Target, the YlbF family regulator from Lactococcus: MNINDEALNAALALTKGQLAHFLEQMVKHHHYHYAYIELKDNFGAHFEELKRLANNHKEIEFPQISMLINNFQLFHDQLSIYAQATDGIEKNDQLLKLCQIAADHFNITIPETYILDLKSELL

Starting minibinder: MSWAEKLKEYLDKRIEDSLKALGLPNSPWERAGKKAIKKFVELLEENFPGKDYASPSNLKVVDKMFFPFRVAYAMGASDEQLKKVLQDFVDEIN

Here is the predicted structure of the unmutated complex.
Amino acid sequence: MNINDEALNAALALTKGQLAHFLEQMVKHHHYHYAYIELKDNFGAHFEELKRLANNHKEIEFPQISMLINNFQLFHDQLSIYAQATDGIEKNDQLLKLCQIAADHFNITIPETYILDLKSELL
Amino acid sequence: MSWAEKLKEYLDKRIEDSLKALGLPNSPWERAGKKAIKKFVELLEENFPGKDYASPSNLKVVDKMFFPFRVAYAMGASDEQLKKVLQDFVDEIN
Repeated sequence: MNINDEALNAALALTKGQLAHFLEQMVKHHHYHYAYIELKDNFGAHFEELKRLANNHKEIEFPQISMLINNFQLFHDQLSIYAQATDGIEKNDQLLKLCQIAADHFNITIPETYILDLKSELL
Repeated sequence: MSWAEKLKEYLDKRIEDSLKALGLPNSPWERAGKKAIKKFVELLEENFPGKDYASPSNLKVVDKMFFPFRVAYAMGASDEQLKKVLQDFVDEIN
């Protein structure tokens, strides 16, 4: 199987752009609910279609497909944990964990000043 | 304009806007994305004609099917495999 990294990055660009934009708004504006809803809906839609592709077309052996699904699953699960947390220190902690997954698995960096501002409530 | 021309124009703009938002205008990713769009439209015209994929009511389904198509294309799926991916969604088009 020939992986075209430029085409894969182009395929993921919308997902990553929306993720970066709405996650940043959630951090910058301290749990901005509209941004959470947009992120949940847009990321969720792409995750469902990625799972459908993998499930319905197993004959297409994509070495990176399992890694993509695992990365989407990690973010999805943490977003659910975040959504269930109440406001305050716990919700800030879960948002910071979500940002860590975005950094580690999607190469998305939230501006440091917003991260530090959110962390100030944990001290 | 044909639906194929309208659809290509719509998707080209989407890829351009997305890459611009990521700080990557005129990147190799843009050319690769537009290549995938060309293949998408060609396969729809060749294999699933007779539907207006560019109509406003169909664009939500098109957006839904375009993501998994682009992933499959990027990972080296053959035209026959890509056709099967498109088949998953074509019956949802009015």

All structures and effects on binding described here were predicted by computation, and none was measured in an experiment.

## Mutant 1: Phe67→Ala

Phe67, in helix 3 of the binder, lay against Leu12 and His46 of the target. Cutting it back to alanine gave a mutant that ranked far lower than the starting design, which remained the current lead. The mutant could not be placed reliably on the target, suggesting that the ring was an anchor for the interface.

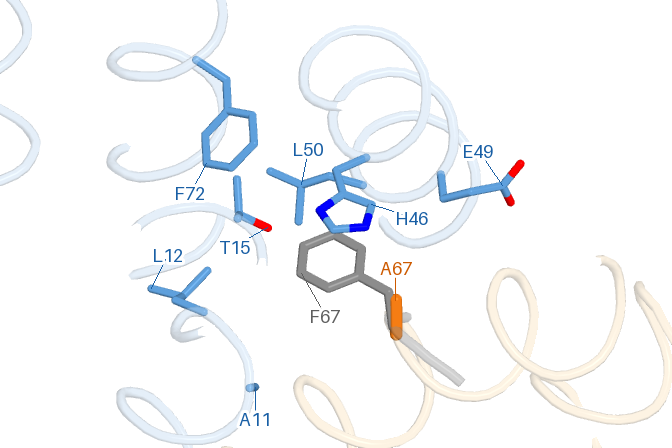
Phe67→Ala laid onto the starting pose, with the old side chain gray, the new one orange, and target residues including Leu12, His46, Leu50 and Phe72 blue. Throughout, dashed lines are the polar contacts of just the one model drawn; a bond that most other predictions lack is treated as absent in the text.

## Mutant 2: Ala36→Ile

Ala36, in binder helix 2, had no consistent contact with the target. With isoleucine there, the design ranked higher and became the current lead. Ile36 made no consistent contact in this model either, and binder Ala77 lost touch with target Ile60, so the contacts did not explain the gain. The larger side chain may have improved packing within the binder.

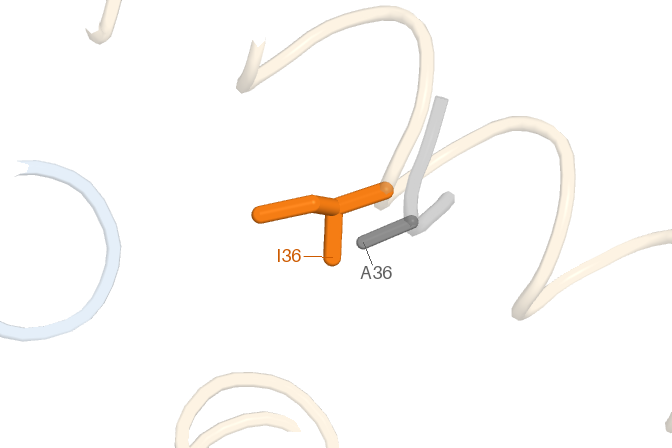
Ala36→Ile, with no target residue near enough to be drawn.

## Mutant 3: Phe67→Ile

In the current lead, binder Phe67 reached target Leu12, His46, Leu50 and Phe72. Exchanging it for isoleucine was expected to hurt binding severely, and the edit was dropped. Ile67 met only target His46 and Glu49, the binder shifted, and its Val85 came away from target Leu53. Hydrophobicity alone was apparently not enough at a site that suited the reach and flat shape of a ring.

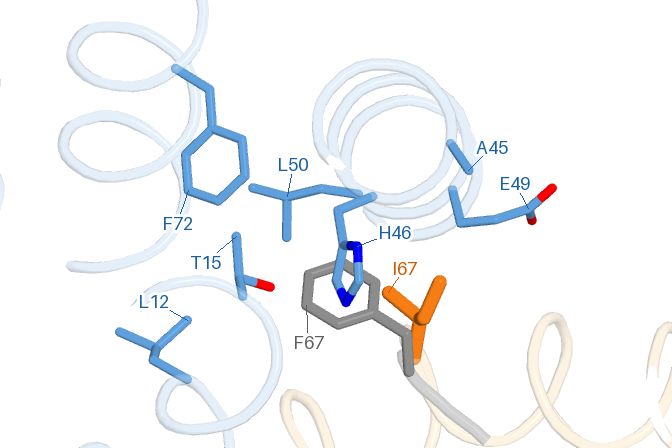
Phe67→Ile among target residues including Leu12, His46, Glu49, Leu50 and Phe72.

## Mutant 4: Leu19→Ala

Leu19, in binder helix 1, only grazed target Ala13. The alanine mutant ranked lower than the current lead. Ala19 had no lasting contact with the target, and binder Phe67 lost target Leu12. Leucine may have helped hold the binder's helices in position, beyond its small direct contribution.

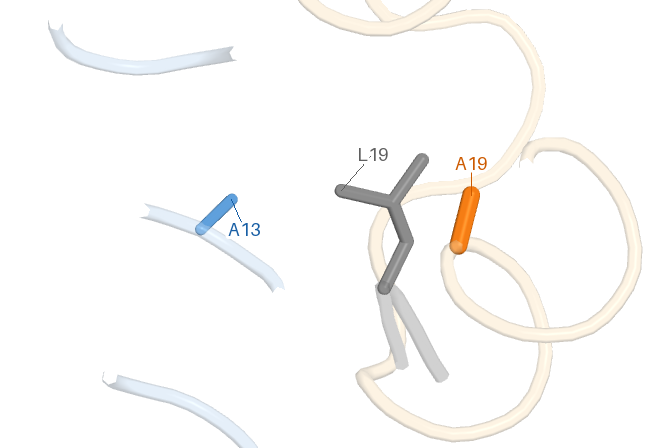
Leu19→Ala, shown with target Ala13.

## Mutant 5: Trp29→Glu

Trp29, in binder helix 2, rested on target Ala10. Glutamate in its place was expected to help, and the edit joined Ala36→Ile in the current lead. Glu29 lay against target Glu6 and Asn9 and formed a hydrogen bond to Asn9. Elsewhere, binder Ala77 regained target Ile60, and binder Gln81 reached target Glu59. This polar patch probably suited a hydrogen-bond acceptor better than a bulky aromatic group.

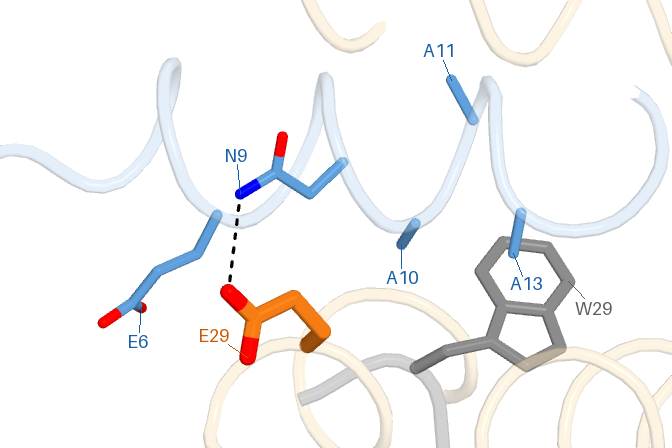
Trp29→Glu beside target residues including Glu6, Asn9 and Ala10.

## Mutant 6: Leu19→Gln

Binder Leu19, now seated against target Ala13, was replaced by glutamine, which is similar in size but polar. The mutant ranked below the current lead. Gln19 only brushed Ala13, and binder Ser18 and Leu22 both lost that residue, while target Leu14 traded its contact with binder Arg14 for one with Arg70. The amide was probably a poor partner for a nonpolar surface and loosened this stretch of helix 1.

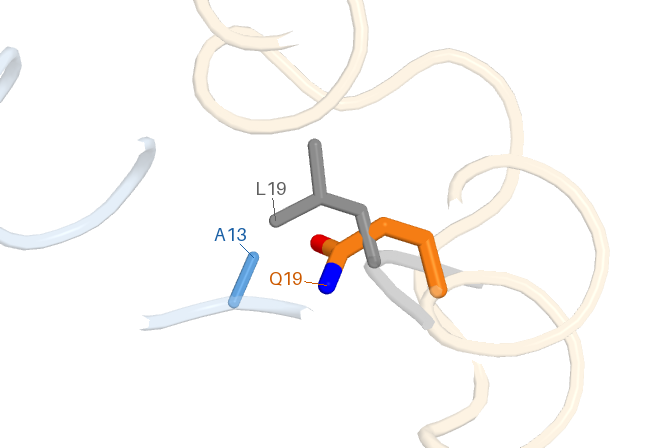
Leu19→Gln next to target Ala13.

## Mutant 7: Met75→Trp

Met75, in binder helix 3, contacted target Gln64 and Ile65. Tryptophan here was expected to hurt and was not kept. Trp75 retained both partners and added target Ile3, Phe62 and Leu68. Binder Phe66 and Arg70 gained target Leu14, but binder Ser18 lost target Ala13 and binder Gln81 lost target Glu59. Accommodating the rigid ring may have cost more than its wider contacts returned.

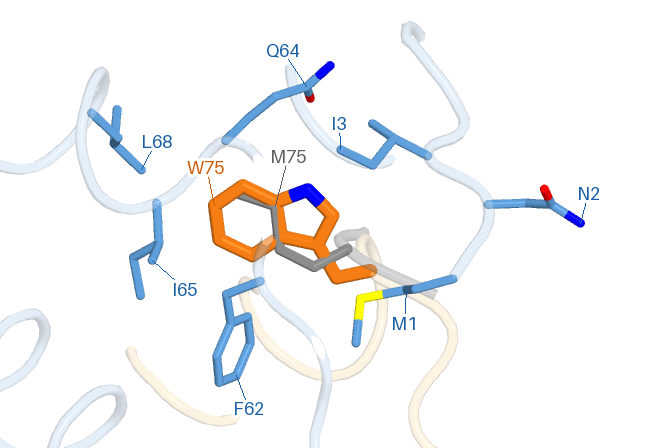
Met75→Trp among target residues including Ile3, Phe62, Gln64, Ile65 and Leu68.

## Mutant 8: Leu19→Val

Valine took the place of binder Leu19, which touched target Ala13. This design ranked lower than the current lead. Val19 hardly reached Ala13, and contacts with the target loop from Glu59 to Pro63 were rearranged. Valine is nonpolar, but it is shorter than leucine and less favorable in a helix, and either difference could have mattered.

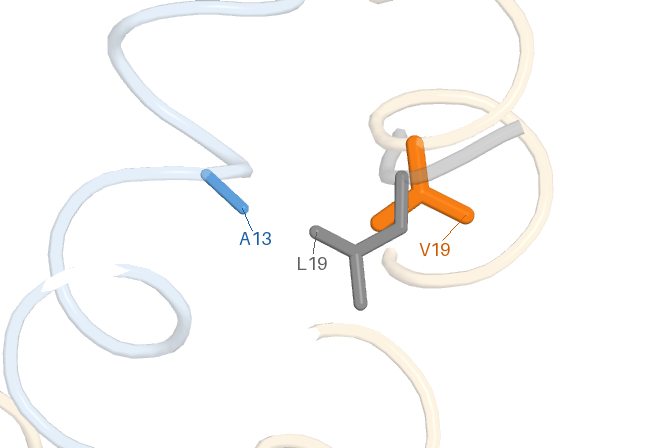
Leu19→Val, shown with target Ala13.

## Mutant 9: Ala74→Leu

Ala74, in binder helix 3, sat against target Ala7 and Leu8. Enlarging it to leucine left the mutant ranked far below the current lead. Leu74 met target Ala10 and Ala11 instead, and binder Leu22, Met75 and Gln81 lost target Ala13, Ile65 and Glu59, respectively. The chains probably approached too closely here to admit much more than a methyl group.

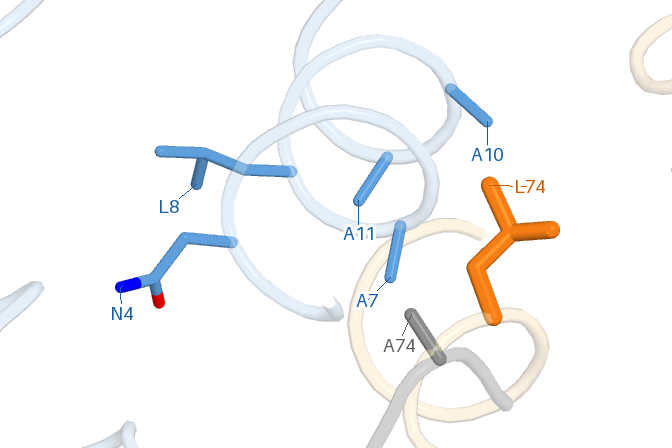
Ala74→Leu with target Asn4, Ala7, Leu8, Ala10 and Ala11.

## Mutant 10: Met75→Thr

Binder Met75, lying against target Gln64 and Ile65, was changed to threonine. The edit was expected to hurt, so the current lead stood. Thr75 made only glancing contact with target Glu61, Phe62, Gln64 and Ile65. Its short, branched side chain seemed unable to fill the space that methionine had occupied.

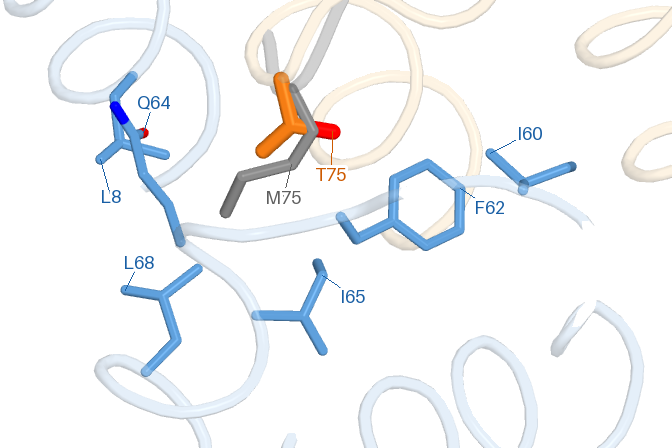
Met75→Thr near target residues including Phe62, Gln64 and Ile65.

## Mutant 11: Met75→Asn

Asparagine replaced the same binder methionine beside target Gln64 and Ile65. The result ranked far lower than the current lead. Asn75 touched only target Phe62, and binder Gln81 lost target Glu59, although binder Ile15, Phe66 and Arg70 all gained target Leu14. A short amide in this largely hydrophobic recess would likely give up water without finding good hydrogen-bond partners.

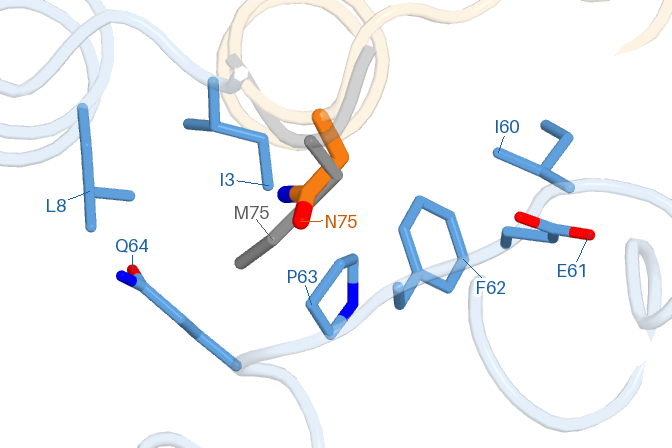
Met75→Asn near target residues including Ile3, Leu8, Phe62 and Gln64.

## Mutant 12: Leu19→Trp

Binder Leu19, a partner of target Ala13, was enlarged to tryptophan. This was expected to hurt binding and was not carried forward. Trp19 kept Ala13 and extended to target Asn9, but binder Leu22 lost its own contact with Ala13. Since smaller, polar and larger replacements had all ranked lower, the position seemed to depend on leucine's particular size and shape.

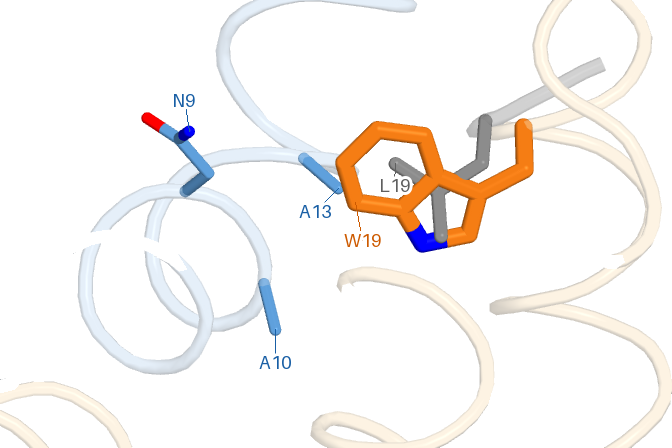
Leu19→Trp with target Asn9, Ala10 and Ala13.

## Mutant 13: Arg14→Trp

Arg14, in binder helix 1, leaned on target Leu14. The tryptophan mutant ranked lower than the current lead. Trp14 touched the same leucine and nothing else changed at the interface, so the contacts offered no explanation. Trading a charged side chain for a large aromatic one may have been unfavorable if the position was partly exposed to solvent.

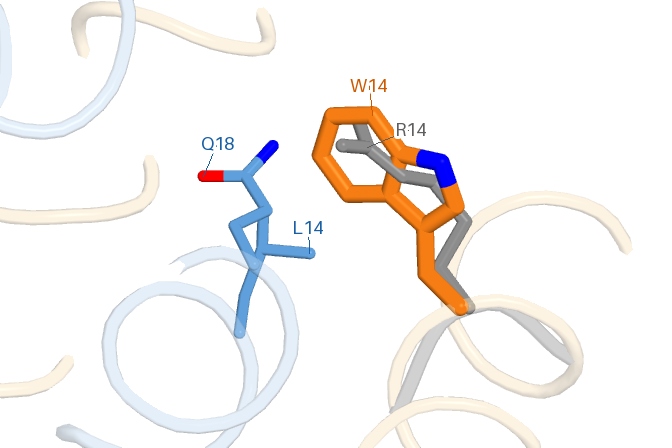
Binder edit Arg14→Trp with target Leu14 and Gln18.

## Mutant 14: Arg70→Gln

Arg70, in binder helix 3, lay against target Ala11 and donated a hydrogen bond to its backbone. Glutamine was expected to help, and this mutant became the current lead. Gln70 kept the contact without the hydrogen bond, while binder Ala74 gained a backbone-to-backbone hydrogen bond with target Asn4. Binder Ala72 and Met75 picked up target Phe62 and Pro63, respectively, whereas binder Arg14, Ala77 and Gln81 lost target Leu14, Ile60 and Glu59. The shorter side chain may have let the end of helix 3 settle more closely.

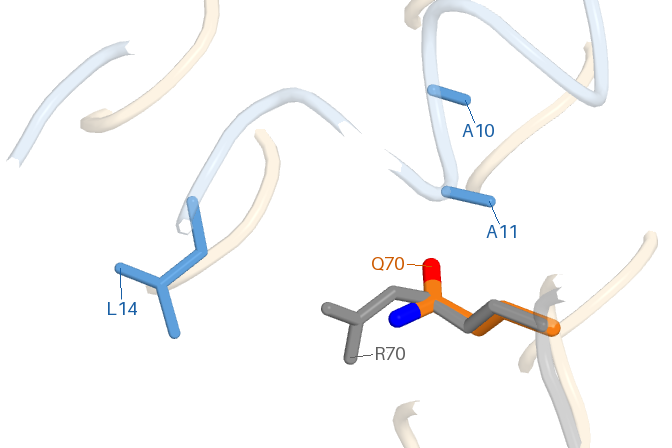
Arg70→Gln with target Ala10, Ala11 and Leu14.

## Mutant 15: Ser18→Ala

Ser18, in binder helix 1, touched target Ala13. With alanine there, the design ranked about level with the current lead, and serine was retained. Ala18 contacted both Ala13 and Leu14 of the target. Neither the hydroxyl nor the added contact appeared to matter much.

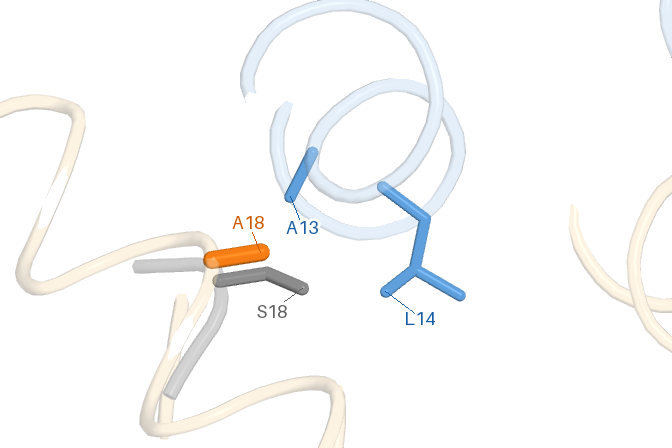
Ser18→Ala beside target Ala13 and Leu14.

## Mutant 16: Lys64→His

Lys64, in binder helix 3, ran alongside target Glu49, close to the like charge of target Arg52. Histidine was expected to make little difference and was not adopted. His64 formed a hydrogen bond to Glu49, and the close pairing of positive charges disappeared. Binder Arg14 regained target Leu14, but binder Phe67 lost target Phe72, so gains and losses may have cancelled.

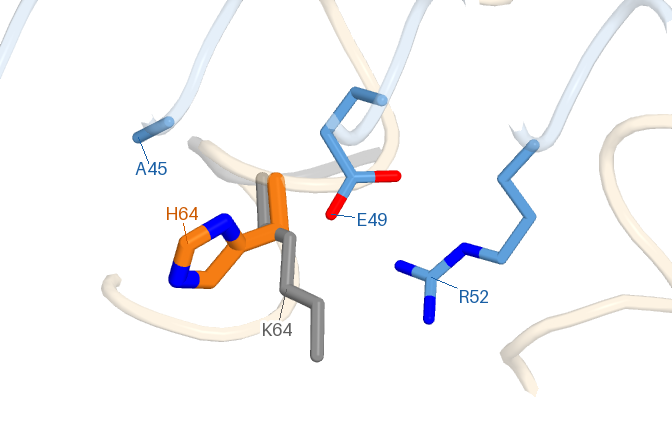
Lys64→His with target Ala45, Glu49 and Arg52.

## Mutant 17: Gln81→Ile

Gln81, in binder helix 4, contacted Ile60 in a target loop. Switching to isoleucine left the ranking essentially unchanged, and the current lead stood. Ile81 added target Met1 and Phe62, while binder Val85 lost target His57. Extra nonpolar contact with these possibly mobile loop residues seemed to bring no net benefit.

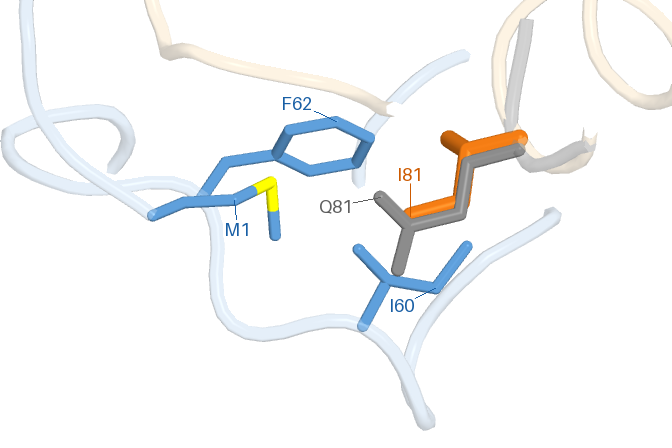
Gln81→Ile with target Met1, Ile60 and Phe62.

## Mutant 18: Gln70→Leu

Binder Gln70, resting on target Ala11, was replaced by leucine. The mutant ranked about the same as the current lead, so glutamine stayed. Leu70 kept Ala11 and reached target Leu14, which binder Ile15 and Phe66 now also touched. Binder Phe67 gained target Ala11 but lost Leu12 and Phe72, and binder Ala32 lost target Ala7. Better packing around target Leu14 may have been offset by poorer seating of the Phe67 ring.

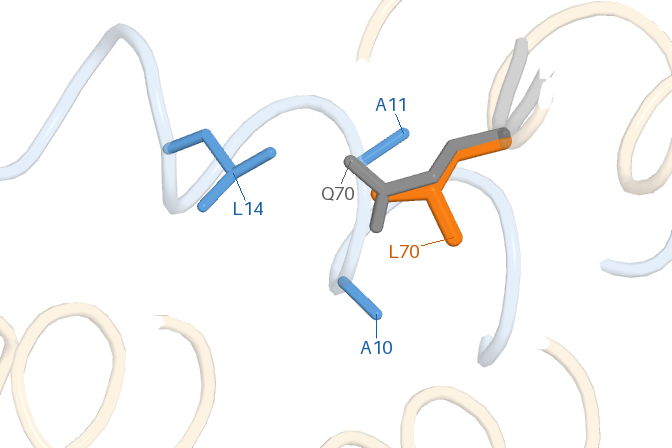
Gln70→Leu with target Ala10, Ala11 and Leu14.

## The final design

The best design overall was mutant 14, which carried Trp29→Glu/Ala36→Ile/Arg70→Gln. It ranked far higher than the start, and its interface was predicted with confidence. In this model, binder Ile36 also touched target Ala7.

Final sequence: MSWAEKLKEYLDKRIEDSLKALGLPNSPEERAGKKIIKKFVELLEENFPGKDYASPSNLKVVDKMFFPFQVAYAMGASDEQLKKVLQDFVDEIN

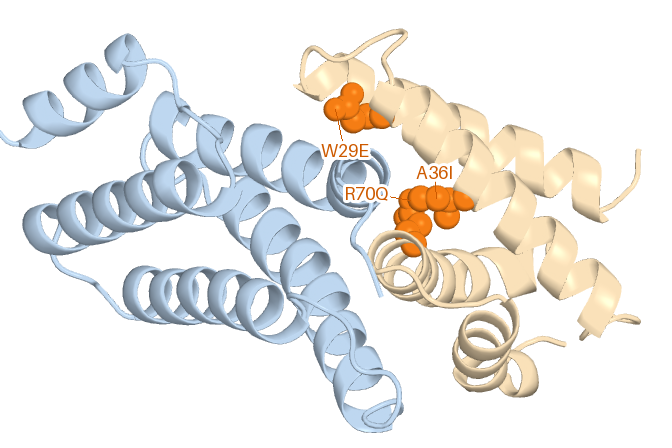
The whole final complex, with the target pale blue, the binder pale orange, and the side chains that differ from the start as orange spheres.

## What the target wants from a binder

The predictions favored an interface carried by binder helix 3. Position 67 was best served by a phenylalanine ring among target Leu12, His46 and Phe72, position 74 by a small alanine against target Ala7 and Leu8, and position 75 by a long, flexible, nonpolar methionine along target Phe62 to Ile65. On binder helix 1, Leu19 opposite target Ala13 outranked every replacement tried.

Around that core, the predictions preferred glutamate at binder position 29, hydrogen-bonded to target Asn9, isoleucine over alanine at 36, and an uncharged glutamine or leucine over arginine at 70. Binder positions 18, 64 and 81 each tolerated the one alternative tried, without benefit.

The edits expected to hurt most were removing the ring at binder position 67, adding bulk at 74 and placing a short amide at 75. Threonine at 75 and tryptophan at 14, 19 or 75 were also disfavored, even where tryptophan touched more of the target. Predicted binding appeared to depend more on how well a side chain fitted its site than on how many target residues it reached.